# Antibody Fv design against SecB

The target is the protein-export chaperone SecB from Bacteroidia, possibly a single domain of it: MVEKQLKFEHPFRIYEIKTNSFSVKDLKSEEAESFSAKDLTFKTRPSFGFDEELRVIKVSLNISYSYKEEDYLRIDVDTIFEIAEVENLPLQDKNLLATLLGIAFSTTRGIILTLTVGNFMNKFYLPIINPSEIIEDSFK

The starting Fv, numbered sequentially along each chain: VH: QVQLQQSGAELARPGASVKLSCKASGYDFDNGFMQWLKQRPGQGLEWIGAILLRGGNAKFTQKFKDKATLTADKSSTTAYMQLSSLASEDSAVYYCARQFGITDPHMYWGQGTTLTVSS VL: QAVVTQESALTTSPGETVTLTCRSSTGGEVASNDANWVQEKPDHLFTGLIGGTSNKFPGVPARFSGSLIGDKAALIITGAQTEDEAIYFCALYINFQYVFGGGTKLTVL

All structures and changes in binding described here come from computation, not from measurement.

Mutant 1. Heavy L52→F / heavy D104→S ranks far lower than the starting design. In CDR-H2, heavy L52 rests against target Y15 and L54, while heavy D104 in CDR-H3 only grazes target E16. The mutant cannot be placed on the target with confidence, so its new contacts are unknown. A rigid ring may fit poorly where the leucine sits, but this pair cannot separate that from the loss of the aspartate.

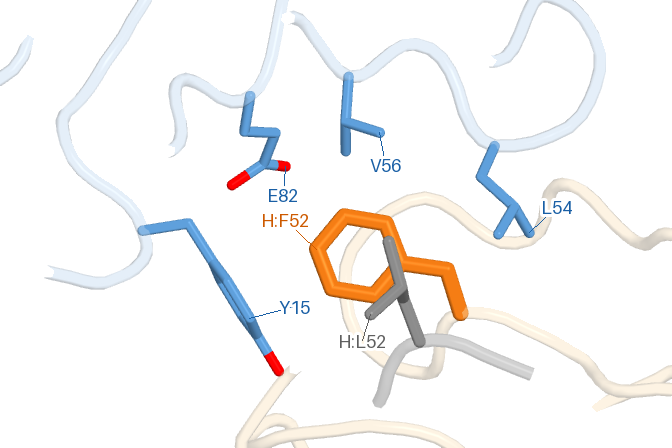
Heavy L52→F beside target Y15, L54, V56 and E82, with the old side chain gray, the new one orange and target residues blue. These views use one predicted model apiece and draw its polar contacts as dashes; the text follows the consensus of the predictions, so the two can differ.

Mutant 2. Heavy F100→E / light S54→T ranks higher and becomes the incumbent. Neither position, in CDR-H3 and CDR-L2 respectively, makes lasting contact with the target before or after, so the contacts do not explain the gain. An indirect effect on loop shape is possible. Both substitutions carry forward, and neither can be credited alone.

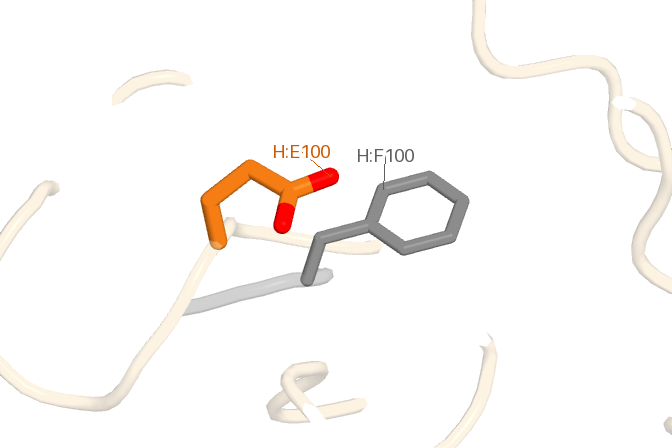
Heavy F100→E, with no target residue near enough to be drawn.

Mutant 3. Heavy R54→Y / light F96→P falls far below the incumbent. Heavy R54 in CDR-H2 lies against target R13 and Y15 and hydrogen-bonds to the backbone of target I14, whereas the tyrosine keeps only the packing on R13. In CDR-L3, light F96 covers target D51, L54 and V56, and proline holds none of them steadily. Heavy I102 also comes away from target I80. Removing the like-charge pairing of two arginines might seem helpful, but any benefit is probably outweighed by the contacts lost on both chains.

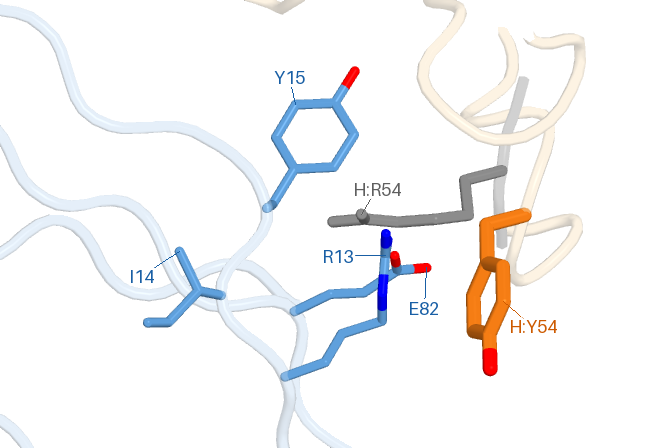
Heavy R54→Y with target R13, I14, Y15 and E82.

Mutant 4. Heavy L52→F, now by itself, ranks far lower. The leucine's packing on target Y15 and L54 gives way to a complex with no reliable placement. This substitution is therefore enough to cause a drop like that of mutant 1. Both side chains are hydrophobic, which suggests that size and shape matter here: a branched leucine fits against these target residues where a larger, flat ring apparently does not.

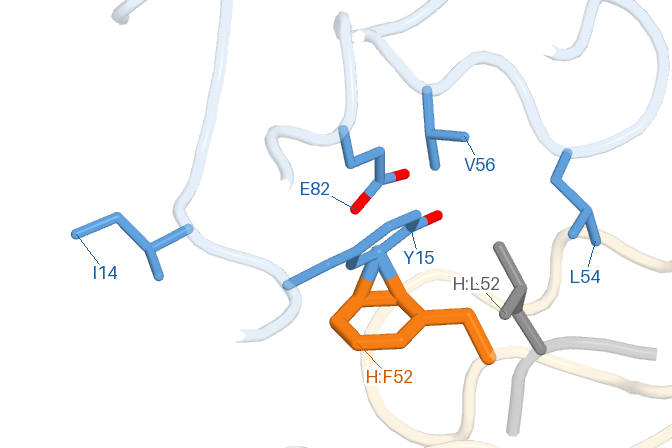
Heavy L52→F with target I14, Y15, L54, V56 and E82.

Mutant 5. With heavy F33→L / light F96→V, the design ranks far below the incumbent. Heavy F33 in CDR-H1 and light F96 both press on target L54, and the light-chain ring also reaches target D51 and V56. No dependable binding position emerges for the mutant. Shrinking both rings plausibly leaves too little surface around that target leucine, although the share of each substitution is unknown.

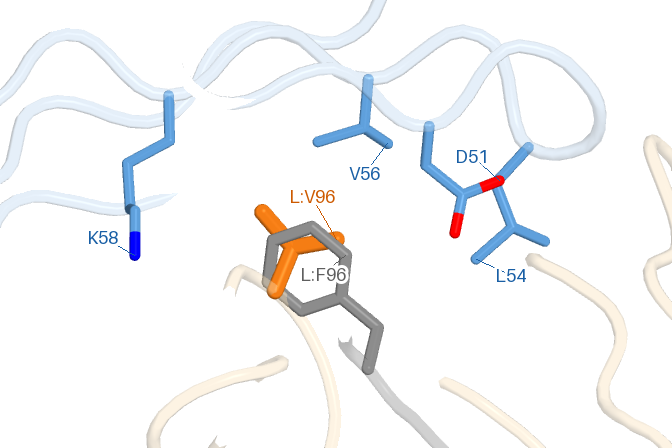
Light F96→V with target D51, L54, V56 and K58.

Mutant 6. Heavy K59→R / heavy G101→H ranks far lower. Heavy K59 in CDR-H2 lies along target D51, E53 and L54 and forms a salt bridge with D51. Heavy G101 in CDR-H3 just brushes target Y15 and E16. The modelled complex is too uncertain to show what the replacements do. Arginine keeps the positive charge but has a bulkier tip, and histidine adds a ring where there was no side chain, so either could disturb the fit.

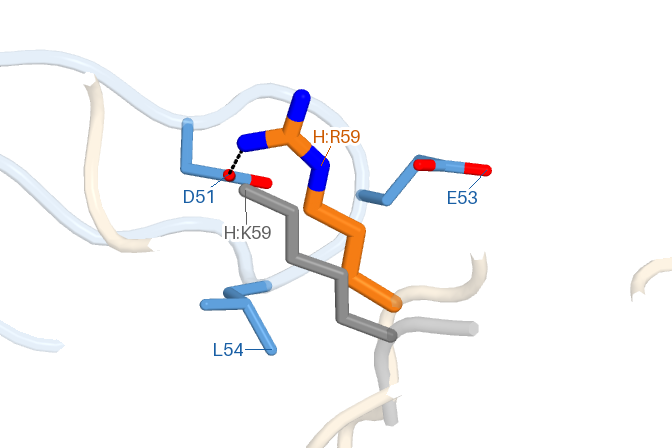
Heavy K59→R with target D51, E53 and L54.

Mutant 7. Heavy N31→W / light N95→D ranks lower than the incumbent. In CDR-H1, the tryptophan packs on target Y15, which the asparagine hardly reaches, but heavy R54 loses its hydrogen bond to the backbone of target I14. Light position 95, in CDR-L3, stays at the fringe of target D51 and now carries the same negative charge. Repulsion there or the lost bond may cost more than the new aromatic contact returns.

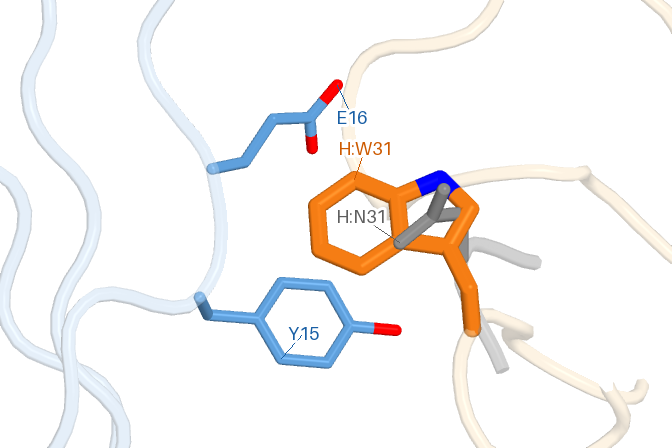
Heavy N31→W with target Y15 and E16.

Mutant 8. Light N95→E alone also ranks lower. Like the asparagine, the glutamate makes only marginal contact with target D51, and elsewhere the backbone hydrogen bond from heavy G55 to target E82 disappears. Both acidic replacements at light 95 accompany a drop, which is consistent with a negative charge being unwelcome near the target's aspartate. With so little direct contact, that explanation is tentative.

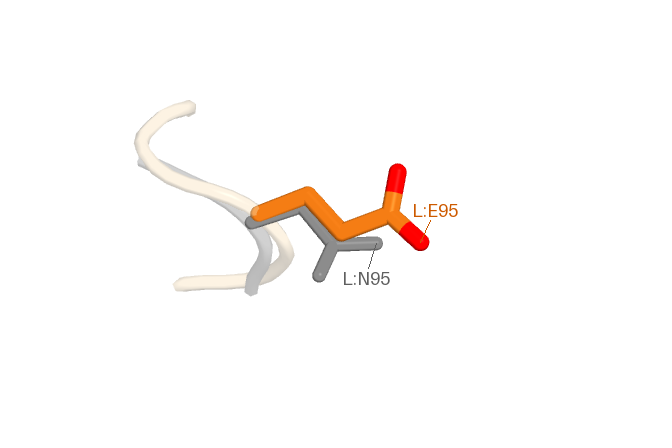
Light N95→E, with no target residue close enough to appear.

Mutant 9. Heavy A58→F / heavy D104→S lands far lower in the ranking. Heavy 58 in CDR-H2 only skims target E53 and L54, whether it is alanine or phenylalanine. Heavy D104 is at the edge of target E16 and K18, and the serine stays marginally near E16 alone. Light F96 gains packing on target F50, but heavy G55 loses its bond to target E82 and heavy N57 leaves target R55. Those losses suggest a displaced CDR-H2, though an effect of the serine cannot be excluded.

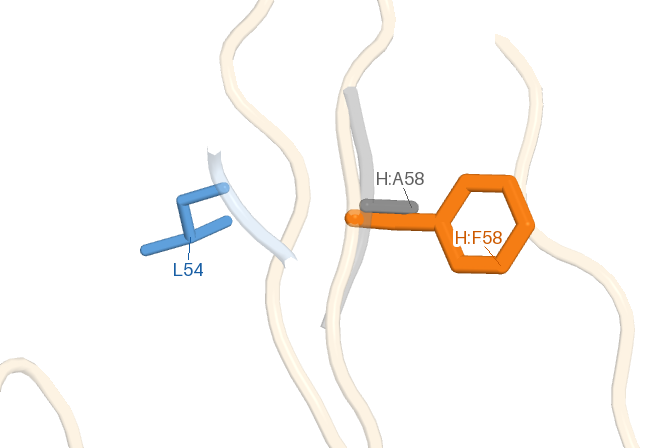
Heavy A58→F with target L54.

Mutant 10. Light F96→Y ranks higher and takes over as the incumbent. The tyrosine still packs on target D51 and L54, but the contact with target V56 lapses, as does a salt bridge between heavy K65 in the framework and target E53. The contacts thus offer no clear reason for the gain. Tyrosine preserves the ring that proline and valine remove, and its hydroxyl may suit the polar rim near target D51, although no new hydrogen bond is seen.

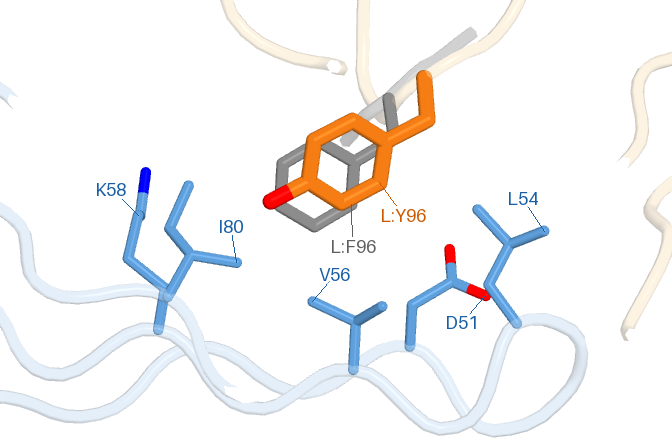
Light F96→Y with target D51, L54, V56, K58 and I80.

Mutant 11. Heavy N31→E / heavy I102→L ranks higher, and both substitutions pass into the new incumbent. Heavy 31 makes a backbone hydrogen bond to target Y15 with either side chain. At heavy 102 in CDR-H3, leucine matches isoleucine in packing on target Y15, V56 and I80 and in its backbone bond to target E16. The visible difference lies elsewhere, in the return of the salt bridge from heavy K65 to target E53. A subtly better hydrophobic fit or charge balance could contribute, but neither substitution is tested alone.

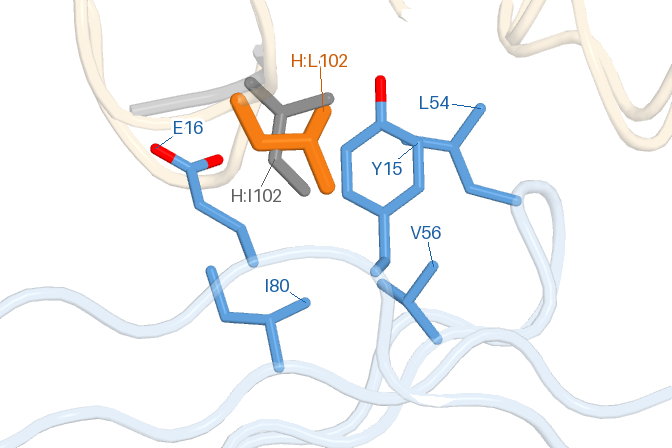
Heavy I102→L with target Y15, E16, L54, V56 and I80.

Mutant 12. Heavy L52→E / heavy G101→S drops far below the incumbent. Heavy L52 now packs on target E82 as well as Y15 and L54, while heavy G101 remains at the margin of target Y15 and E16. The mutant has no trustworthy placement. Glutamate would put a negative charge into a largely hydrophobic contact and beside another acid, which is a likely penalty. The serine may add to it.

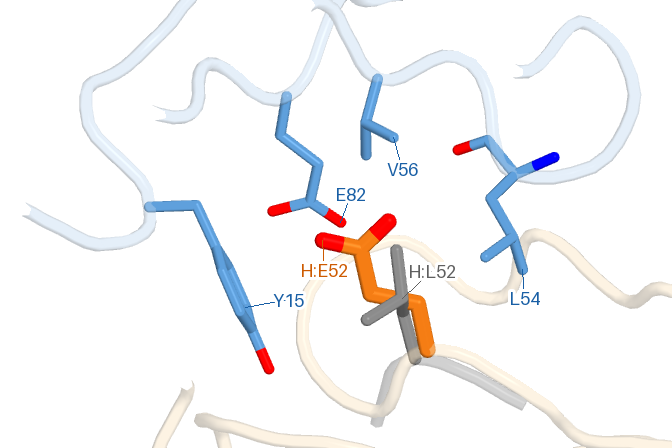
Heavy L52→E, laid onto the earlier design's pose, with target Y15, L54, V56 and E82.

Mutant 13. Heavy L52→Q / heavy G55→L ranks far lower. The glutamine hydrogen-bonds to target E82 but gives up the leucine's packing. Nearby in CDR-H2, replacing heavy G55 removes its backbone bond to target E82 and leaves only a glancing contact. Several interactions appear: heavy F33 packs on target Y15, heavy R54 forms a salt bridge with target E82, and the backbone of heavy T103 bonds to target K18. These apparently cannot make up for the original close fit of CDR-H2.

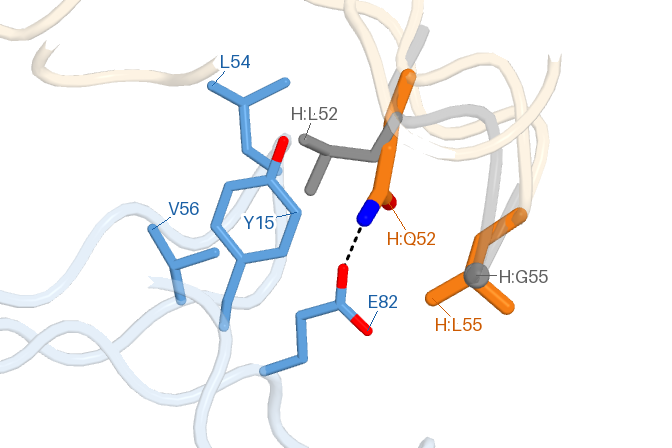
Heavy L52→Q / heavy G55→L with target Y15, L54, V56 and E82.

Mutant 14. Heavy L52→E / heavy A58→L sits far lower than the incumbent. The leucine packed on target Y15, L54 and E82 is again removed, along with an alanine that scarcely meets target E53 and L54, and the resulting complex is too uncertain to interpret. The glutamate is shared with mutant 12, which points toward heavy 52. However, both mutants that enlarge heavy 58 also fare badly, so it may contribute too.

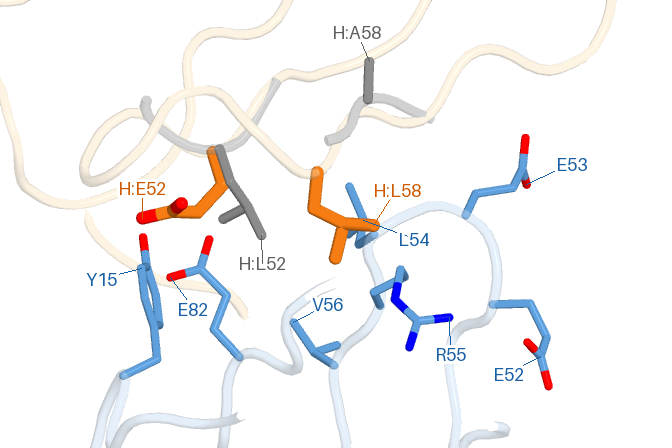
Heavy L52→E / heavy A58→L, superimposed on the earlier design's pose, with target Y15, E52, E53, L54, R55, V56 and E82.

Mutant 15. Heavy G55→N / heavy G101→Q ranks far lower. The asparagine packs on and hydrogen-bonds to target E82, replacing the glycine's backbone bond. The glutamine packs on target E16, which heavy G101 only grazes. Heavy R54 gains a salt bridge with target E82, while heavy L102 loses its hold on target V56. The glycines may permit backbone shapes or a close approach that side chains hinder, so added polar contacts could come at the expense of hydrophobic fit.

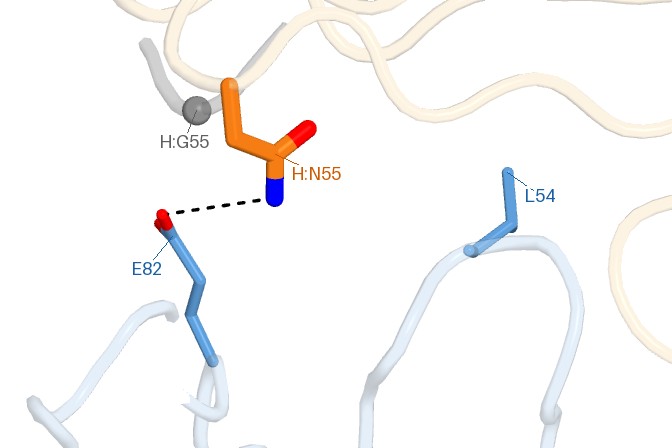
Heavy G55→N with target L54 and E82.

The best design overall is mutant 11, which carries heavy N31→E / heavy F100→E / heavy I102→L / light S54→T / light F96→Y. It ranks far higher than the start, and its predicted interface is of moderate confidence.

Its sequence is: VH: QVQLQQSGAELARPGASVKLSCKASGYDFDEGFMQWLKQRPGQGLEWIGAILLRGGNAKFTQKFKDKATLTADKSSTTAYMQLSSLASEDSAVYYCARQEGLTDPHMYWGQGTTLTVSS VL: QAVVTQESALTTSPGETVTLTCRSSTGGEVASNDANWVQEKPDHLFTGLIGGTTNKFPGVPARFSGSLIGDKAALIITGAQTEDEAIYFCALYINYQYVFGGGTKLTVL

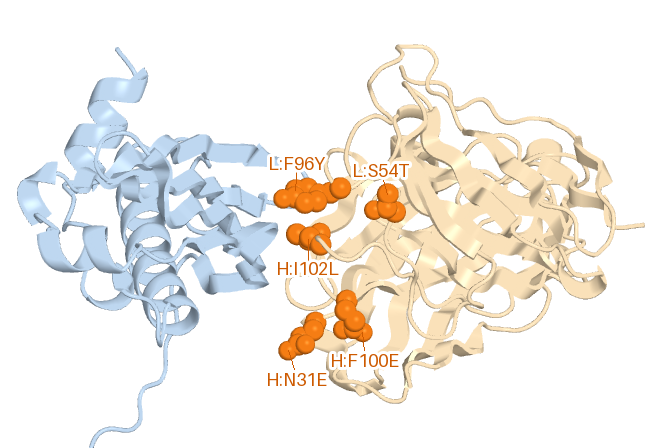
The whole final complex, with the target pale blue, the binder pale orange and side chains that differ from the start as orange spheres.

For this target, the predictions favor a closely fitted hydrophobic center over target Y15, L54, V56 and I80. That means leucine at heavy 52, an aliphatic side chain such as leucine at heavy 102, and aromatic rings at heavy 33 and light 96. At light 96, tyrosine is preferred to phenylalanine, and in the final model it reaches target V56 as well as D51 and L54.

Around this center, the favored design meets the acidic target loop with lysines, heavy K59 pairing with target D51 and heavy K65 with target E53. Heavy R54 packs on target R13 despite their like charges. Hydrogen bonds link the backbones of heavy E31, G55 and L102 to target Y15, E82 and E16 respectively, and heavy N57 to the backbone of target L54. Heavy T103 bonds to target E16 and packs on target E16 and K18.

The predictions disfavor phenylalanine at heavy 52 and an acid at light 95. On the weaker evidence of paired substitutions, they also disfavor polar residues at heavy 52, loss of the rings at heavy 33 and light 96, bulk at heavy 58, and replacement of the glycines at heavy 55 and 101. Extra contacts on the rim are not expected to strengthen binding when they come with a loss of central packing.